The target is a bulb-type lectin domain-containing protein from Mucilaginibacter.

Target sequence: MRYTIDLNKITLANGYSIEFNYKIKKTLTVHDVVIIVIDPPYDVIYNYNVFAISLTGDFLWRIGEIGSYCWESDHCPYVEAIVNENHELVLFNWCDTAVIVNYQTGQVIRTYQTK

Starting antibody Fv, with heavy (HC) and light (LC) chains each numbered sequentially: VH: QVQLQESGPGLVKPSETLSLTCTVSGGSISIGGDYWGWIRQPPGKGLEWIGSIRLGEGTYYNPSLKSRVTISVDTSKNQFSLKMNSMTAADTAVYYCARARGNDDPDVKLSGENNFAYWGQGTLVTVSS VL: QSALTQPPSVSGAPGQRVAISCTGSSANIGDGDGVHWYQQLPRTAPKLLIYGSSNRHSGVPDRFSGSQSGTSASLVITGLQPEDEADYFCQSFDDSSKTFVFGTGTKVTVL

In silico complex, binder last:
Amino acid sequence: MRYTIDLNKITLANGYSIEFNYKIKKTLTVHDVVIIVIDPPYDVIYNYNVFAISLTGDFLWRIGEIGSYCWESDHCPYVEAIVNENHELVLFNWCDTAVIVNYQTGQVIRTYQTK
Amino acid sequence: QVQLQESGPGLVKPSETLSLTCTVSGGSISIGGDYWGWIRQPPGKGLEWIGSIRLGEGTYYNPSLKSRVTISVDTSKNQFSLKMNSMTAADTAVYYCARARGNDDPDVKLSGENNFAYWGQGTLVTVSS
Amino acid sequence: QSALTQPPSVSGAPGQRVAISCTGSSANIGDGDGVHWYQQLPRTAPKLLIYGSSNRHSGVPDRFSGSQSGTSASLVITGLQPEDEADYFCQSFDDSSKTFVFGTGTKVTVL
């Protein structure tokens, strides 16, 4: 086991931990990088809710602006992260947008609509 | 794993400038939040922090050395460097480069910030005529 | 910048307990990320032992423990072993000036 989760806190095998503002909803390990999706409350606008750390507990990146959102709502947090069949990190937000991200740097490569 | 290696001259003449470089491998200096520091230790004596740099924030120095020290970063080479002017015999020491864990995101709290978990092996610099 | 104050030396027989104090001020030990401790074996670079006053770094035996009260911190070694003979340094961080402050160092001698 490479890490453990307790609410808003992730603890690595080496004993270092990282705490976020909200409960950790999902984690995904891509090579030596842990992708972390946190679960902000419904009544808070918190759209940059994806973080990456190394397995040694170093902070790597946080998801940034993607250039466009579904403007029917300002509330577009990410809800899911996967690795697709092309081995790309894909994040899905609440506003029907999929975001392909460089897992090492957090750079947004491209986006597409899911509906 | 992050590794640090000092390089530079082992002998410096009095009044000249020391120039040391720390090469970082297994990690990237360009990722923000960490402090990249220089620490020295005169033979048989204690550790003295010289200064450190946090990319995107600034460079910080021991007040007793600030007037003659410059720390810089070359992100393309993944290196950071120390220059220390006006060297004297009292500056003879082992010089270490080191990395302190940190982050620049206010929404992230690391359990072990502001400590040097990664050290180079050290390089002896002797100041002698 | 003032160094943190440590006793110059402490000693103990194998199996005994030794404690090393580290004294600073409210600007560093009392206002920050706690106190960090390093072990330096002869002719080697320092190695992180304890961070945040009481957390053991990876691979550090549980006979090493740390604590903090106010502007003072303590490193305790129980079950002292010959390989624990080394220099030990505390370190704090002054958040207002973003400066790192080392202690004066303590030599531990195993009798």

All structures and effects on binding described here are computed predictions, not laboratory measurements.

The first variant, HC D105R/K109R, is predicted to bind far worse than the starting design, which serves as the baseline. HC D105 forms a salt bridge with target R62, and HC K109 hydrogen-bonds to target E19, backbone to backbone. The variant has no reliable modelled placement. Arginine at 105 would put like charges together, a plausible cause, though the mutations are not separated.

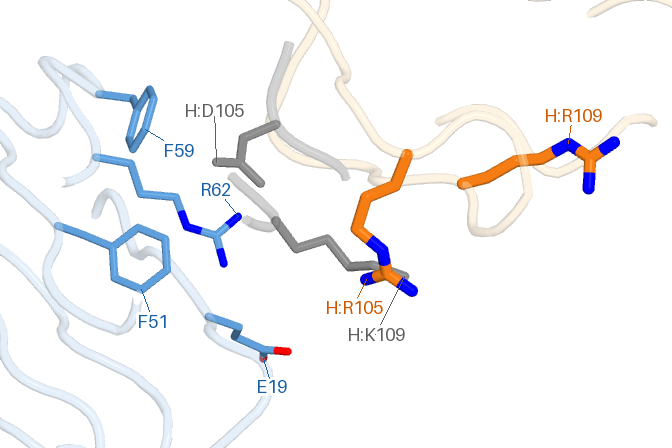
HC D105R/K109R overlaid on the earlier pose near target E19, F51, F59 and R62, with old side chains gray, new ones orange and target residues blue. Dashes in these pictures mark polar contacts in a single prediction; the discussion ignores those that don't recur across predictions.

With HC R101W/L110I, predicted affinity falls sharply. In the baseline, HC R101 lies against target Y16, hydrogen-bonds to the G57 backbone and pairs with D58, while HC L110 rests on target I18. Again no dependable pose emerges. Tryptophan gives up the charge and isoleucine branches closer to the backbone, and either might disturb CDR-H3.

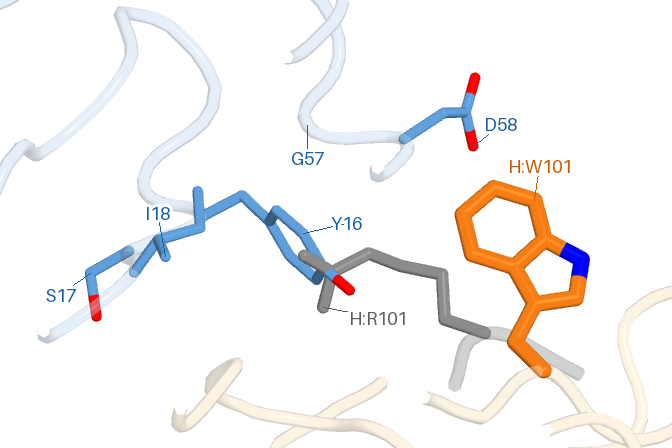
HC R101W with target Y16, S17, I18, G57 and D58.

HC N103T with LC G32D/H57P is expected to help. Threonine keeps the contact that HC N103 makes with target F59, and its methyl group may suit the aromatic ring better. LC 32 makes no lasting contact before or after, and LC P57 loses the histidine's contact with target Y16. The contacts do not clearly explain the gain. This variant becomes the baseline.

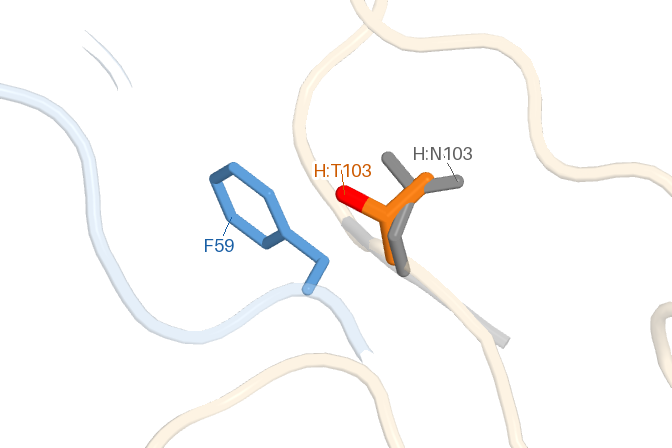
HC N103T beside target F59.

Predicted affinity rises with HC S111D and LC P57H. Aspartate preserves the serine's hydrogen bonds to the backbone of target S17 and also reaches Y16. The restored LC histidine hydrogen-bonds to target Y16, although LC S58 loses touch with target N14. Fuller engagement of Y16 may account for the gain, and both mutations carry forward.

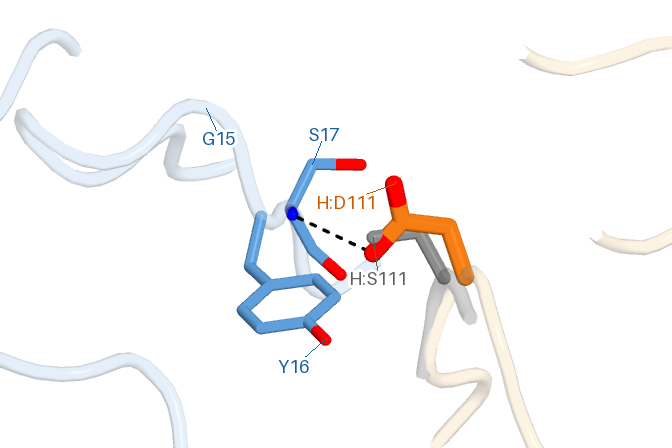
HC S111D with target G15, Y16 and S17.

HC S30M/V108L is predicted to weaken binding greatly. HC S30 only grazes target L60, and methionine finds no lasting contact. Leucine at HC 108 meets the same target F20, F51 and F59 as valine, but the antibody sits differently, and HC D111 loses its contact with target Y16 and a hydrogen bond to the S17 backbone. The aromatic patch may have little room for a larger side chain. The baseline stands.

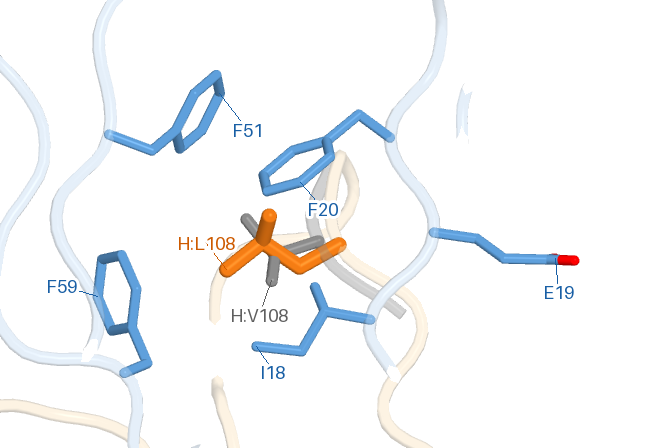
HC V108L with target I18, E19, F20, F51 and F59.

HC G33S/N115D is predicted to strengthen binding. Neither original residue holds a consistent contact. Now HC S33 brushes target F59, and HC D115 hydrogen-bonds to target Y16 as LC H57 gives up its own hydrogen bond to that residue. HC D111 also gains a hydrogen bond to target S17. A carboxylate is a good acceptor for a tyrosine hydroxyl, which may contribute. Both mutations join the baseline.

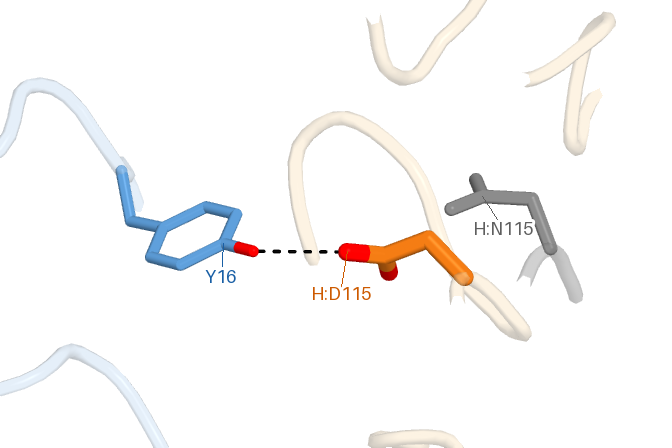
HC N115D beside target Y16.

HC I31V/R99K with LC Y51F leaves predicted affinity about the same. HC V31 still contacts target L60 and T105, and HC K99 keeps the salt bridge to target D58. LC F51 retains target Y16 and adds G15. Elsewhere, HC D115 settles against target Y16 and HC Y118 hydrogen-bonds to target T56, but HC D34 approaches the like-charged target D58. These conservative mutations appear tolerated together, but are not kept.

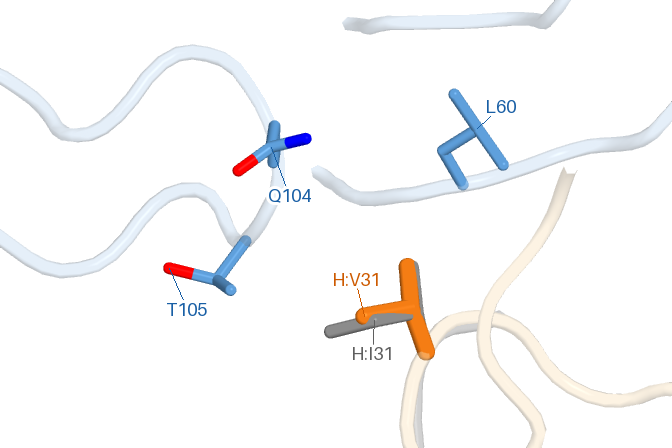
HC I31V with target L60, Q104 and T105.

HC D105Y/D115V/A117W is expected to hurt badly. HC Y105 trades the salt bridge with target R62 for contact with F59, and HC V115 loses the hydrogen bond to target Y16. HC W117 lies against that tyrosine, which alanine only skims, while LC H57 loses contact with it. HC I31 and G32 also let go of target T105 and L60, respectively. The added aromatic contacts seem a poor exchange for the polar ones.

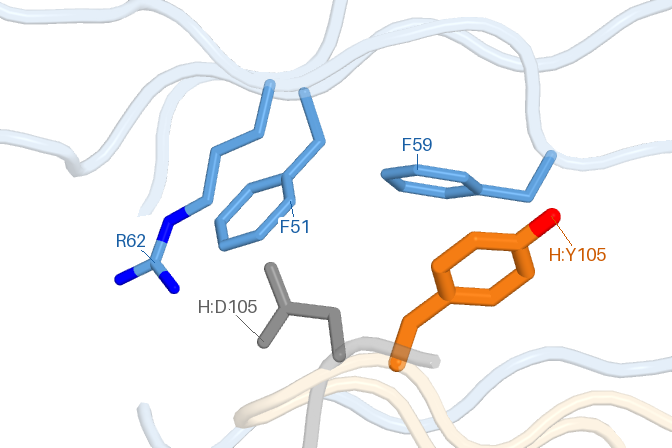
HC D105Y with target F51, F59 and R62.

Predicted affinity drops steeply for HC G102P/Y118G. HC G102 lightly touches target F59, HC Y118 is at the fringe of target T56 and D58, and neither replacement maintains contact. The antibody repositions: HC D105 gains target F59, but HC I31 leaves target L60 and T105, and HC G32 loses its backbone hydrogen bond to target L60. Proline restricts the backbone and glycine loosens it, so altered CDR-H3 shape is a plausible explanation.

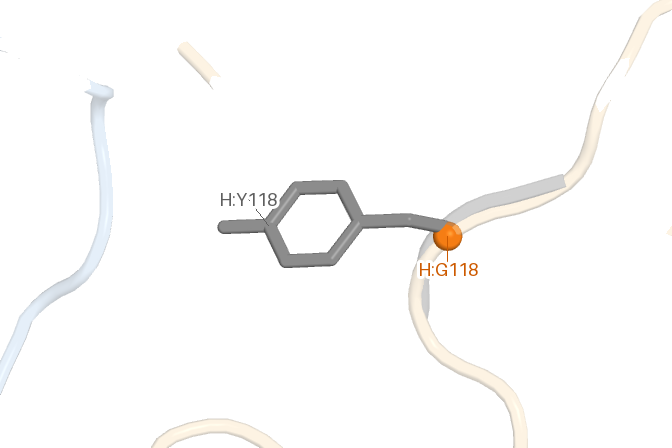
HC Y118G, with the old binder overlaid on the new pose and no target residue near enough to draw.

HC D107S/K109Y/L110K is predicted to bind much worse. In the baseline, HC D107 hydrogen-bonds to target N21 and Y46 and forms a salt bridge with R62, while HC K109 and L110 engage target E19 and I18. The variant yields no trustworthy pose. Serine cannot supply the salt bridge, and lysine brings charge to a hydrophobic contact, so several losses may add up.

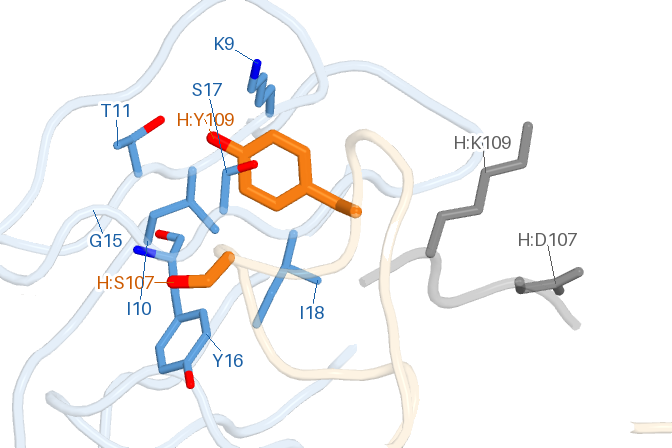
HC K109Y and D107S overlaid on the earlier pose, with target K9, I10, T11 and G15 through I18.

For HC R99K/L110G, predicted affinity also falls a long way. The baseline contacts are HC R99 with target D58 and HC L110 with target I18, but the variant cannot be placed reliably. Because R99K is tolerated in an earlier combination, suspicion falls on L110G, which removes the hydrophobic side chain altogether.

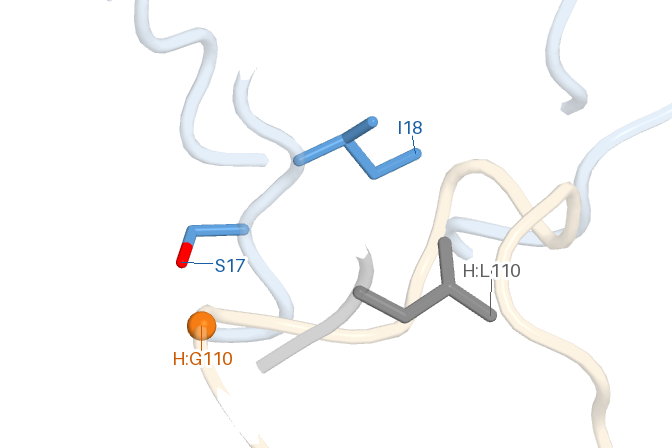
HC L110G overlaid on the earlier pose beside target S17 and I18.

HC D107N/D111Q is predicted to weaken binding substantially. HC N107 keeps the hydrogen bonds to target N21 and Y46 and touches F51, but loses R62. HC Q111 keeps the hydrogen bonds to target S17 but no longer rests against Y16. With so much hydrogen bonding preserved, the missing salt bridge is a likely cause, though the mutation at 111 may share the cost.

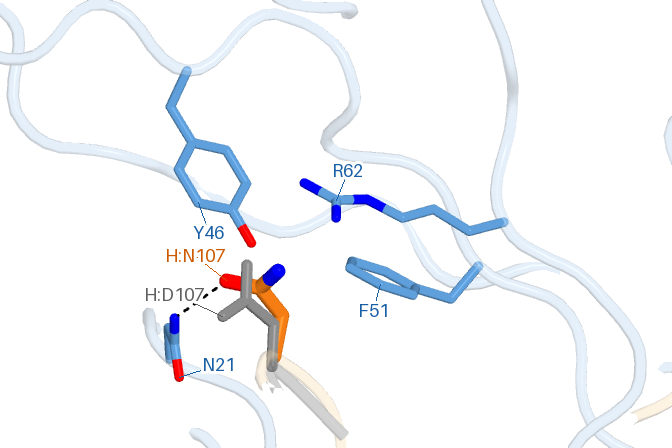
HC D107N with target N21, Y46, F51 and R62.

HC G32R/D111P is expected to hurt considerably. HC R32 loses the glycine's backbone hydrogen bond to target L60, and HC I31 slips off target T105. HC P111 still touches target S17 but loses Y16 and all of the aspartate's hydrogen bonds. Proline has neither a backbone NH nor a polar side chain, which probably makes it a poor partner for this strand.

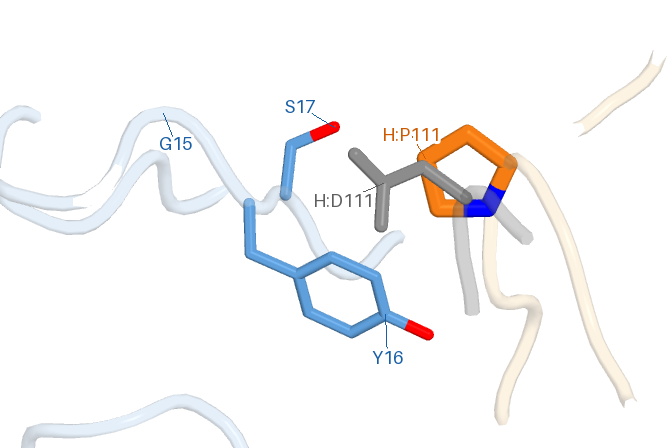
HC D111P with target G15, Y16 and S17.

HC R101W/D105E/D111Y is predicted to bind worse. HC W101 keeps target Y16 and the G57 backbone and adds I18. HC E105 retains the salt bridge to target R62 and adds F51 and F59. HC Y111 keeps its backbone pairing with target S17, but exchanges Y16 and the other S17 hydrogen bonds for contact with K9 and a hydrogen bond to E19. Meanwhile HC I31 and G32 lose their hold on target L60 and T105, and HC D34 nears target D58. These costs may outweigh the new contacts, and the baseline stays. Since W101 is accommodated here, L110I becomes the stronger suspect in the earlier R101W/L110I variant.

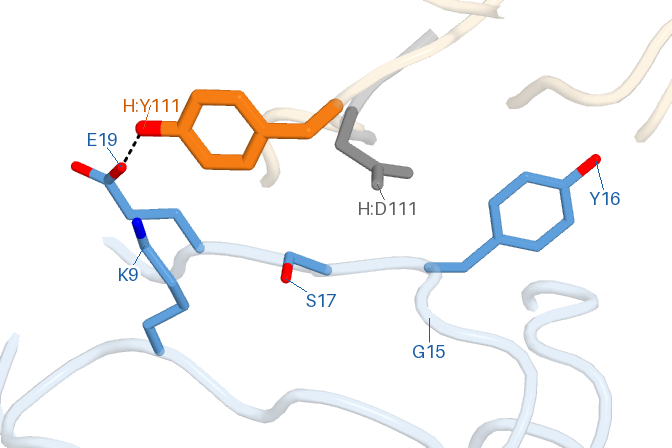
HC D111Y with target K9, G15, Y16, S17 and E19.

The best design carries HC G33S/N103T/S111D/N115D and LC G32D, with LC H57 restored. It is predicted to bind far better than the start, with a confidently modelled interface.

Final sequence: VH: QVQLQESGPGLVKPSETLSLTCTVSGGSISIGSDYWGWIRQPPGKGLEWIGSIRLGEGTYYNPSLKSRVTISVDTSKNQFSLKMNSMTAADTAVYYCARARGTDDPDVKLDGENDFAYWGQGTLVTVSS VL: QSALTQPPSVSGAPGQRVAISCTGSSANIGDDDGVHWYQQLPRTAPKLLIYGSSNRHSGVPDRFSGSQSGTSASLVITGLQPEDEADYFCQSFDDSSKTFVFGTGTKVTVL

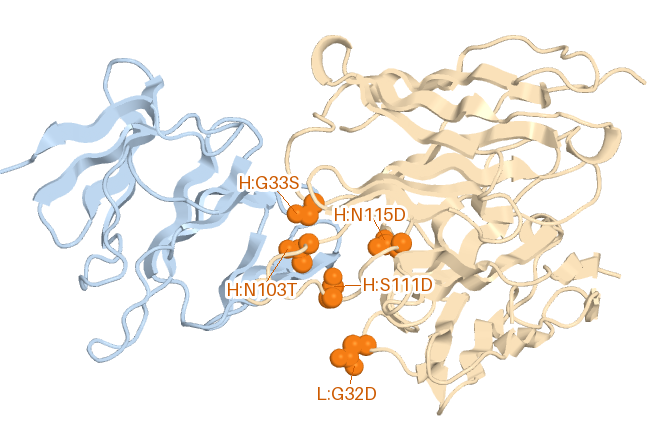
The final complex, with the target pale blue, the binder pale orange and side chains that differ from the start as orange spheres.

The predictions favor a binder whose CDR-H3 follows the target strand from Y16 to E19, with backbone hydrogen bonds from HC 109 and 111. They favor acidic residues at HC 105 and 107 facing target R62, with D107 also bonding to target N21 and Y46, and a positive residue at HC 99 facing target D58. The preferred hydrophobic contacts are valine at HC 108 against target F20, F51 and F59, and leucine at HC 110 against target I18. Threonine at HC 103 sits beside target F59.

Target Y16 is best served in these models by aspartates at HC 111 and 115, supported by HC R101 and LC Y51 and H57. At the edge, a branched hydrophobic residue at HC 31 and glycine at HC 32 hold target L60.

The predictions argue against removing or reversing the negative charges near target R62, enlarging HC V108, placing proline at HC 102 or 111, and replacing HC K109 or L110. Every variant that alters either of those last positions loses a reliable pose. Because all mutations are made in combination, these preferences remain inferences about the individual positions.